# An antibody interface on a lipoyl-binding domain

The target, a lipoyl-binding domain-containing protein from Alphaproteobacteria, posed a problem of mixed chemistry. Its site combined short strands and loops in which small hydrophobic side chains lay among acidic ones. A binder had to cover this modest nonpolar surface while compensating any carboxylates and backbone groups that it removed from water.

Target sequence: MATRIVVPQLGNEITEAEVTEFHVAVGDTVVEGDAVATITTTKMAVEIETPENGEIASVDVEEGSIVKIGTTLCTLS

Starting antibody Fv: VH: QVQLVQSGAEVKKPGASVKVSCKAFGYTFTDSLSHWVRQAPGQGLEWVGWINNDTGSTNYAQKFQGRVTMTRDTSISTAYMELSRLRSDDTAVYYCARVEIGKGYMDIWGQGTMVTVSS VL: DIQMTQSPSSVSASVGDRVTIACRASESVFKRLNWYQQRPGKAPQLLIYAASNLESGVPSRFSGSGSGTDFTLTINSLQPEDFATYYCQQARTVPLTFGGGTKLEIK

Modelled complex:
Amino acid sequence: MATRIVVPQLGNEITEAEVTEFHVAVGDTVVEGDAVATITTTKMAVEIETPENGEIASVDVEEGSIVKIGTTLCTLS
Amino acid sequence: QVQLVQSGAEVKKPGASVKVSCKAFGYTFTDSLSHWVRQAPGQGLEWVGWINNDTGSTNYAQKFQGRVTMTRDTSISTAYMELSRLRSDDTAVYYCARVEIGKGYMDIWGQGTMVTVSS
Amino acid sequence: DIQMTQSPSSVSASVGDRVTIACRASESVFKRLNWYQQRPGKAPQLLIYAASNLESGVPSRFSGSGSGTDFTLTINSLQPEDFATYYCQQARTVPLTFGGGTKLEIK
């Protein structure tokens, strides 16, 4: 099954974030806990970690974009 | 100097298998993926798949699932692509190419290996 | 799967000309788009990565632009060694896919 790495809930008032940087490319191997992207809200920068081991199959949003909670950032295979 | 050197041309009959090798020089092999791309005579480029040279993990284009196997031997910095149940439309030049971990582009290519499948 | 469409399929031009080659993706690939040059009888070579970054050693007469679905490769002041076929390739998602190529010939 493909695993989606998503923008997590960051607090009740936070509905969106800017994707500031990806740390991975398609084909990279990641292990649970590896940082895959940095997102920035009005209150903080957050490193988004992969929840499991896998290989990056797609990058699903553009750096610099504003994305909502729950948006898929990248997909593991 | 950084380069990829592939095994020599092959002539095969339909139904046979072929295994192409790709030896890396001048860089840390396990810091990269080996991609395989083919080109039929007079045609464009077609991605076959990759192997992660460190983990051995593979990803194949659906068209080749069940017929292609990619492997590597880290002790000699060499990647392999084996294609089975060959048919005439598998006639192509097969290239290996390096993608460094963290990079999304094929920056070093082998010279290509011509595989001809004819009855 | 993301289909990549190049146009024109071939172009004739003279030394010194400015040439543009278009590449269109069937869905957004953001800036994850690479360009390769393949001279006759040779392996492809990386020219541009991430839409607009020139690979080391590539002459400054080459430039890439675009984002999303529409991309261009531009050659300013075409040189004799630029006779080649040019391929775009998306790096956003598997399976990786190439455009059909644009063959550049001298008049």

All structures and binding outcomes described here were computed predictions, not measurements. Binder residues carry the prefix HC (heavy chain) or LC (light chain), and unprefixed residues belong to the target. Numbering is sequential along each chain and follows no antibody scheme. Each variant was built on the running best and compared with it.

## CDR-L3 and the target strand

The first variant combined HC N52H, HC G102V, LC R92S and LC T93M, and was predicted to bind more weakly than the starting design. LC Arg92 had paired its backbone with that of Val59, while its side chain hydrogen-bonded to the Val59 backbone and formed a salt bridge with Asp60. Serine kept only the backbone pairing. LC Met93 still lay against Ser58 but lacked the threonine's hydrogen bond to the Ala57 backbone, and HC His52 lost the bond to Thr29. New contacts, from HC Val102 to His23 and from LC Arg32 to the backbone of Val59 and Val61, apparently did not compensate.

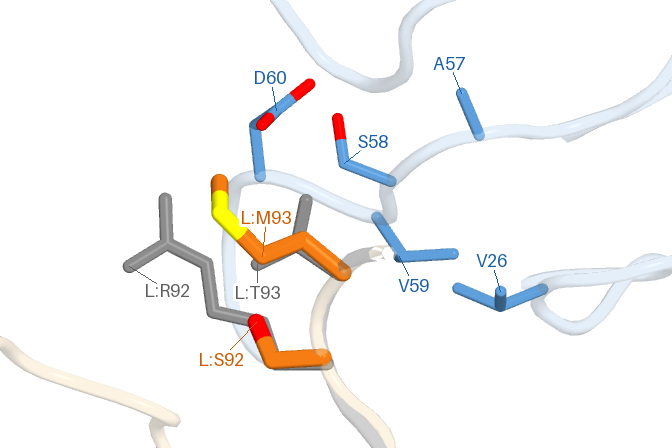
LC R92S and LC T93M beside target Ala57, Ser58, Val59 and Asp60, with old side chains in gray, new ones in orange and target residues in blue. Here and below, any dashes link polar atoms that lie close in one sampled model; the description keeps to bonds found in a majority of the models.

Pairing HC V99T with LC R92K also gave weaker predicted binding. The lysine retained the backbone pairing with Val59 but reproduced none of the arginine's side-chain bonds. HC position 99 had no lasting contact with the target in either form, although an indirect effect could not be excluded.

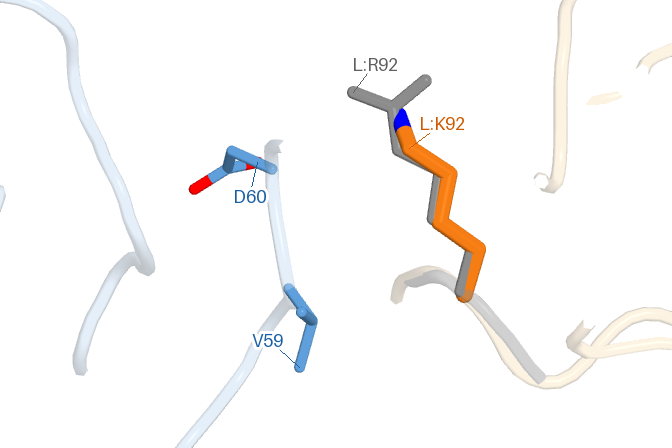
LC R92K beside target Val59 and Asp60.

A variant carrying HC T55S, HC K103R, LC R32K and LC R92E was predicted to bind far more weakly. It could not be placed reliably on the target, so its contacts were unknown. A glutamate in place of the arginine that had paired with Asp60 plausibly introduced repulsion, but the packing of HC Thr55 on Thr29 and of LC Arg32 on Val59 may also have suffered.

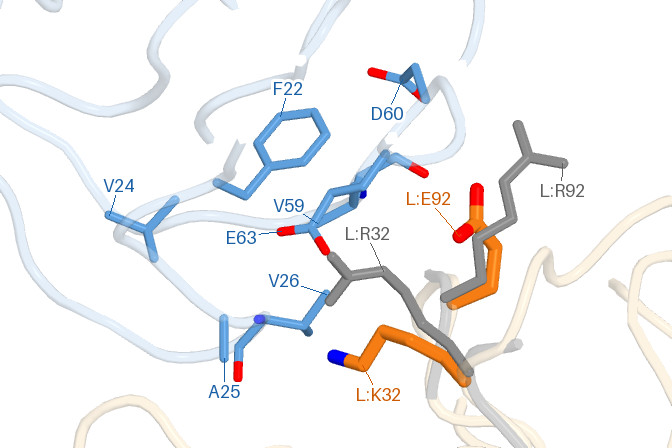
LC R92E and LC R32K, superimposed on the earlier pose, near target Val26, Val59, Asp60 and Glu63.

With LC R32L and LC T93E, the Fv was predicted to bind more tightly, and this variant became the running best. Leucine rested on Val59 as the arginine had, and LC Phe30 gained contact with the same valine. LC Glu93 stayed against Ser58 but gave up the hydrogen bond to the Ala57 backbone. A neutral, nonpolar side chain may have been a better neighbour for Val59, although neither mutation was tested alone.

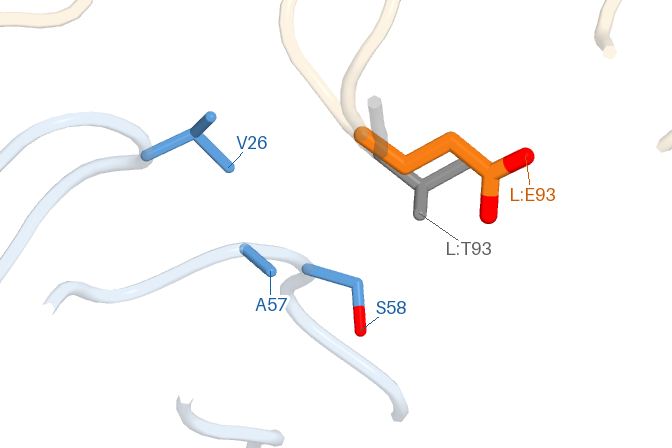
LC T93E beside target Val26, Ala57 and Ser58.

## CDR-L1 and CDR-H2

The next variant introduced HC W50Y, HC T55I, LC F30M and LC E93D, and its predicted binding was far weaker. HC Tyr50 kept the tryptophan's contact with Gly27, lost Val26 and gained a hydrogen bond to Glu55, while HC Ile55 remained against Thr29. The shorter LC Asp93 only grazed Ser58 and its surroundings, and LC Arg92 lost its side-chain bond to the Val59 backbone. LC Met30 covered the same stretch as the phenylalanine, from Val59 to Glu62.

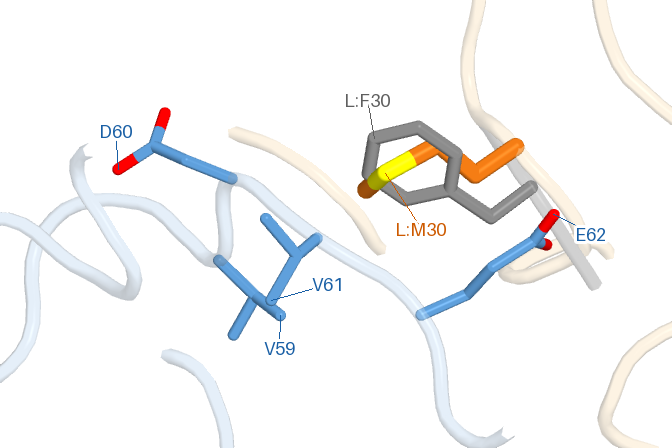
LC F30M, as part of the combined variant, beside target Val59, Asp60, Val61 and Glu62.

LC F30M alone was likewise predicted to bind far more weakly, so this mutation sufficed for a large loss. Methionine again touched the same target residues, and the contacts therefore did not explain the result. A rigid, flat ring may have fitted this surface more closely than a flexible chain, and at less cost in conformational freedom.

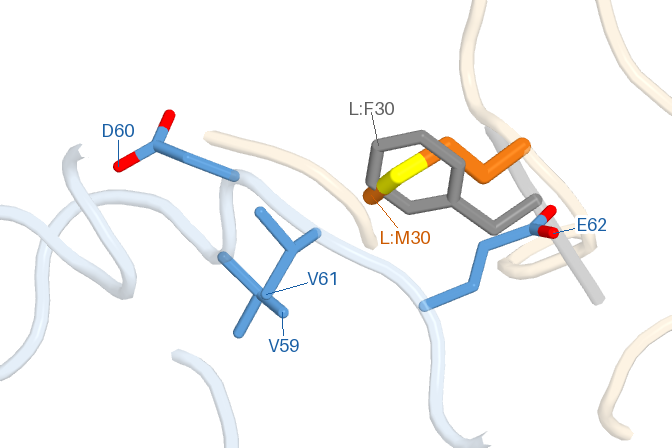
LC F30M alone beside target Val59, Asp60, Val61 and Glu62.

## The heavy-chain loops and CDR-L3

The HC G102R variant was predicted to bind more tightly and was carried forward. Glycine in this CDR-H3 position had offered only a backbone hydrogen bond to Asp28. Arginine preserved it, lay against His23, hydrogen-bonded to the backbone of that residue and reached Glu21 to form a salt bridge. The gain probably came from extending the interface without sacrificing the existing bond.

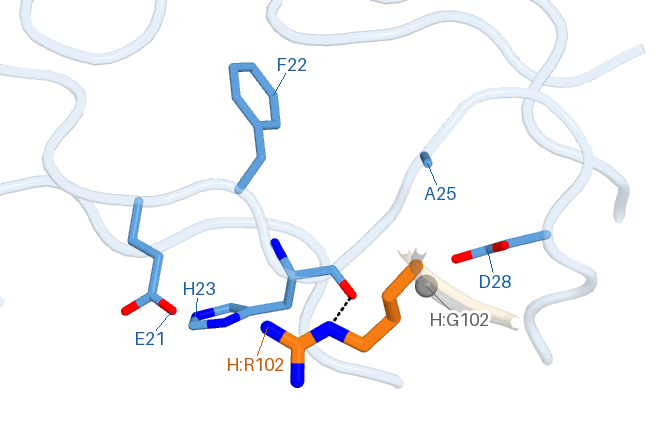
HC G102R beside target Glu21, His23 and Asp28.

On this background, LC R92K left predicted binding about the same, and the running best kept its arginine. Lysine reproduced the backbone pairing, the side-chain bond to the Val59 backbone and the salt bridge with Asp60. Either long, cationic residue thus seemed adequate here. The earlier loss with lysine may have reflected the accompanying HC V99T or the different neighbouring residues.

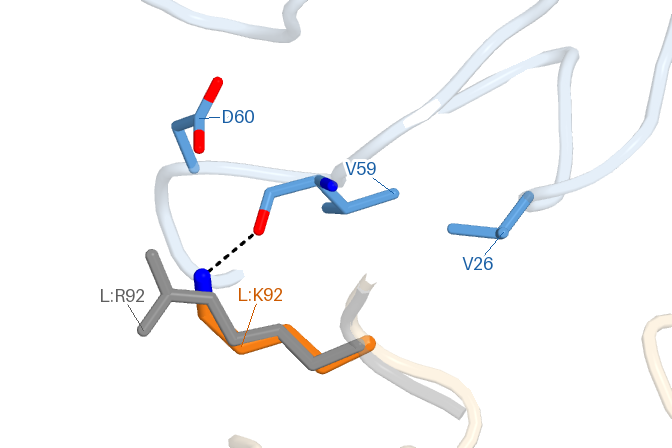
LC R92K beside target Val26, Val59 and Asp60.

HC N53P, in CDR-H2, led to tighter predicted binding and entered the running best. Neither asparagine nor proline made sustained contact with the target, but the surrounding interface rearranged. HC Asn52 switched its hydrogen bond from Thr29 to Glu55, and HC Leu33 gained packing against both. HC Thr55 left Thr29, and LC Arg92 lost its salt bridge with Asp60. Because proline restricts the backbone, it may have acted by holding the loop in a shape that seated its neighbours better.

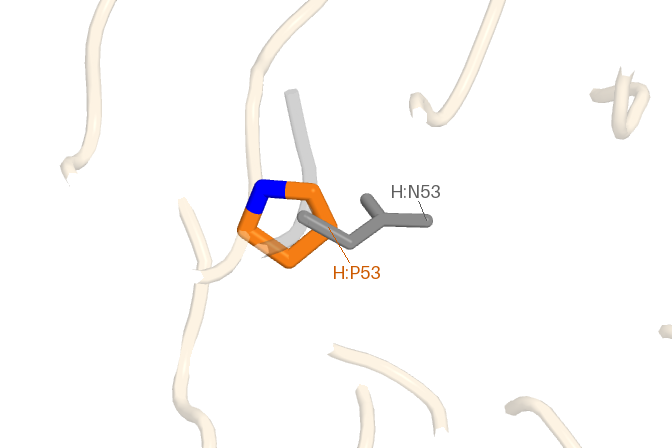
HC N53P, with the old binder superimposed on the new pose and no target residue near enough to be drawn.

The LC R92V variant was predicted to bind far more weakly. Valine kept the backbone pairing and sat against Val59, but its side chain could not donate a hydrogen bond, and LC Phe30 lost contact with Val59. Since the Asp60 salt bridge was already absent, the result pointed to the side-chain bond with the target backbone, or to the positive charge more generally.

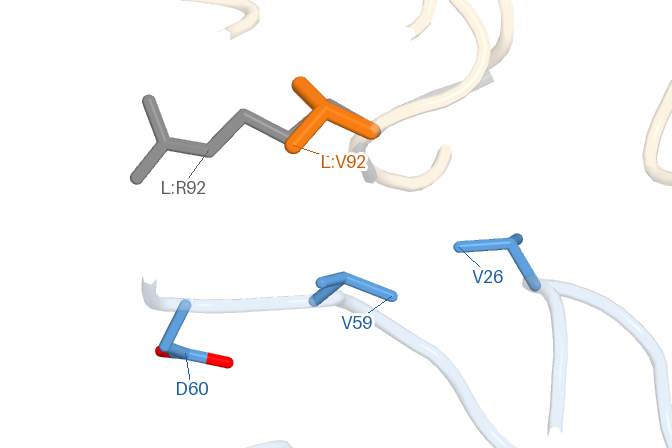
LC R92V beside target Val26, Val59 and Asp60.

Together, HC K103I, LC R92M, LC E93V and LC L96Y greatly weakened predicted binding, and no dependable arrangement of the complex emerged. Methionine lacked the charge and side-chain donors of LC Arg92, in keeping with the valine result. However, the mutations also altered the residue lying on Ser58 and those at the margins of Ala25 and Val26, so the cause remained unresolved.

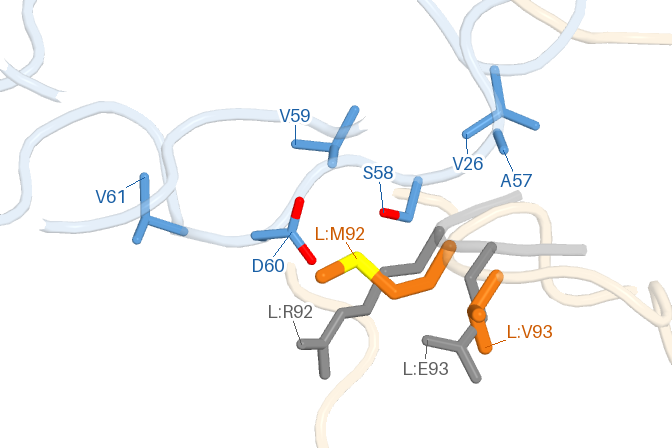
LC R92M and LC E93V, superimposed on the earlier pose, near target Ala57, Ser58, Val59 and Asp60.

## CDR-H3, CDR-L1 and the wider interface

HC R102L, LC F30G, LC K31E and LC R92H made up the next variant, which was predicted to bind far more weakly. Its position on the target was uncertain. The mutations removed the LC Phe30 ring, shortened LC residue 92 and placed a carboxylate near Glu62, any of which could have contributed. HC Arg102 had by this stage retained only its backbone bond to Asp28, which leucine could in principle also make.

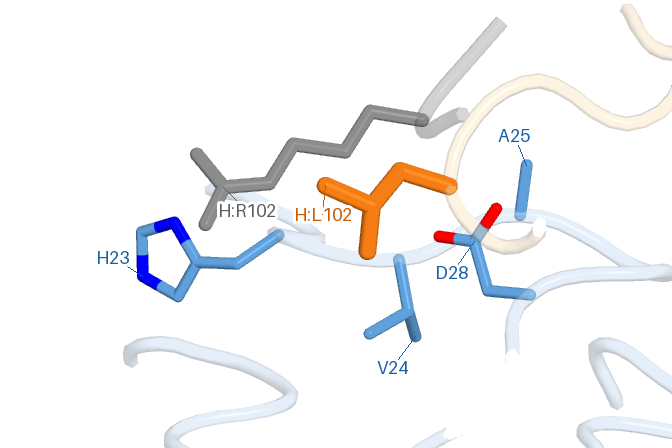
HC R102L, superimposed on the earlier pose, near target His23, Val24, Ala25 and Asp28.

With LC F30H, the Fv was again predicted to bind far more weakly. Histidine touched Val61 and Glu62 but no longer Val59 or Asp60, and the LC Arg92 side chain lost its bond to the Val59 backbone. Aromatic character alone therefore seemed insufficient when the ring was smaller and more polar.

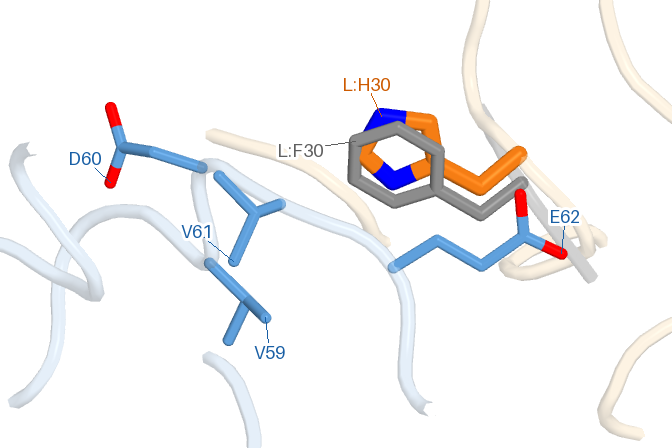
LC F30H beside target Val59, Asp60, Val61 and Glu62.

A variant with HC I101K, HC R102Q, HC K103R and LC R92K was predicted to bind more tightly and replaced the running best. HC Gln102 kept the backbone bond to Asp28 and restored the packing and hydrogen bond at His23 that arginine had made when first introduced. LC Lys92 maintained the bonds to Val59. HC Lys101 only brushed Asp28 and Thr29, and HC Arg103 remained at the fringe of Ala25. The renewed His23 contact was a plausible source of the gain, but no mutation could be credited individually.

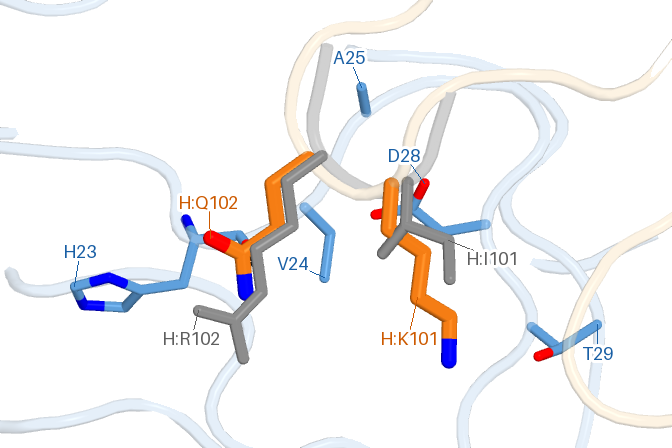
HC R102Q and HC I101K beside target His23, Ala25, Asp28 and Thr29.

Combining HC D31T, HC W50S, HC R103I and LC K31H made predicted binding far weaker. HC Trp50 had lain over Gly27 and Glu55, whereas serine made no stable contact. HC residue 31 lost its backbone bond to Thr29, HC Leu33 withdrew from Thr29 and Glu55, and HC Asn52 lost its bond to Glu55. Gains elsewhere, including hydrogen bonds from LC His31 to Glu62 and between the backbones of HC Lys101 and Ala25, did not offset this. Removing the large indole may have unsettled the whole patch, although that mutation was not isolated.

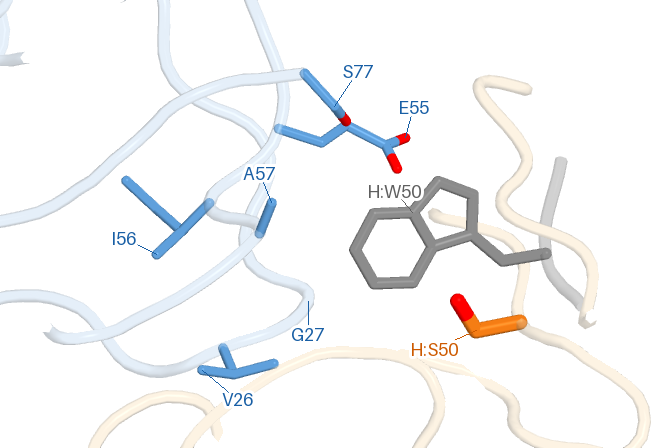
HC W50S beside target Val26, Gly27, Glu55 and Ala57.

For LC F30S, the prediction was also of far weaker binding. Phenylalanine had covered Asp60, Val61 and Glu62, but serine reached only Glu62, and LC Lys92 lost its side-chain bond to the Val59 backbone. As with histidine, this suggested that the phenyl ring both covered the target and supported the adjacent CDR-L3 contact.

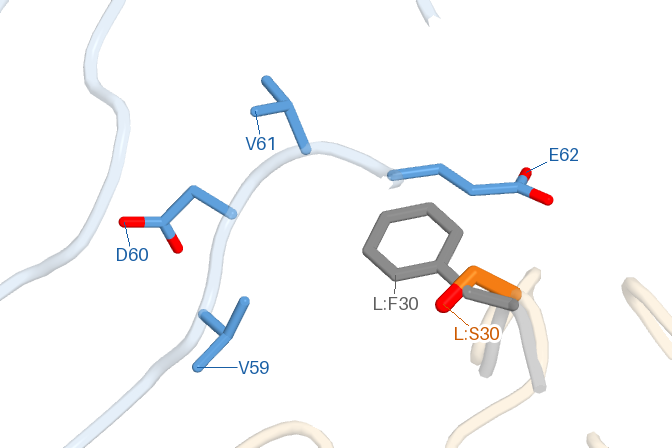
LC F30S beside target Val59, Asp60, Val61 and Glu62.

The LC K92D variant was predicted to bind far more weakly and yielded no trustworthy model of the complex. The aspartate side chain could not donate the hydrogen bond that lysine had made to Val59, and it would have brought negative charge close to Asp60. Both effects probably contributed.

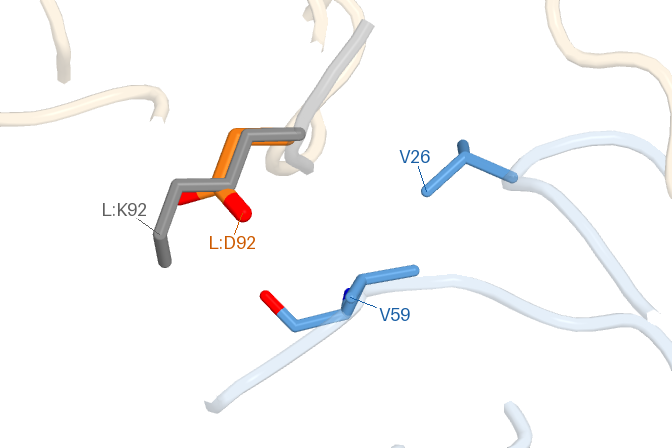
LC K92D, superimposed on the earlier pose, near target Val26 and Val59.

## The assembled interface

The best design overall differed from the start by HC N53P, HC I101K, HC G102Q, HC K103R, LC R32L, LC R92K and LC T93E. It was predicted to bind far more tightly than the starting Fv, and its interface was modelled with confidence.

Final sequence: VH: QVQLVQSGAEVKKPGASVKVSCKAFGYTFTDSLSHWVRQAPGQGLEWVGWINPDTGSTNYAQKFQGRVTMTRDTSISTAYMELSRLRSDDTAVYYCARVEKQRGYMDIWGQGTMVTVSS VL: DIQMTQSPSSVSASVGDRVTIACRASESVFKLLNWYQQRPGKAPQLLIYAASNLESGVPSRFSGSGSGTDFTLTINSLQPEDFATYYCQQAKEVPLTFGGGTKLEIK

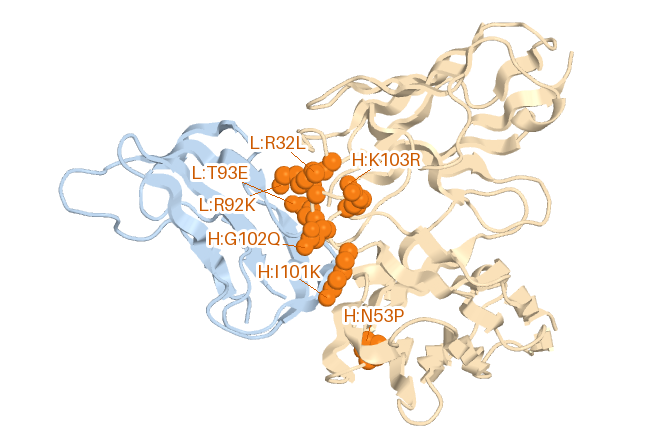
The final complex, with the target in pale blue, the binder in pale orange and side chains that differ from the start as orange spheres.

In the light chain, the predictions favoured backbone pairing of LC residues 92 and 94 with Val59 and Ala57. LC position 92 was best served by arginine or lysine, long cationic donors able to reach the Val59 backbone, whereas the Asp60 salt bridge appeared dispensable. LC position 30 favoured phenylalanine over every alternative tried. Leucine at LC position 32, against Val59, and glutamate at LC position 93, against Ser58, were favoured as a pair.

In the heavy chain, the preferred models placed HC Leu33 and HC Trp50 over Gly27 and Glu55, with HC Asn52 and HC Ser57 hydrogen-bonded to that glutamate and HC Pro53 probably shaping the loop. HC position 102 favoured a long polar side chain that could engage His23 while its backbone bonded to Asp28. The predictions argued against smaller, polar or flexible replacements for LC Phe30, against acidic or nonpolar residues at LC position 92 and, less certainly, against removing the bulk of HC Trp50.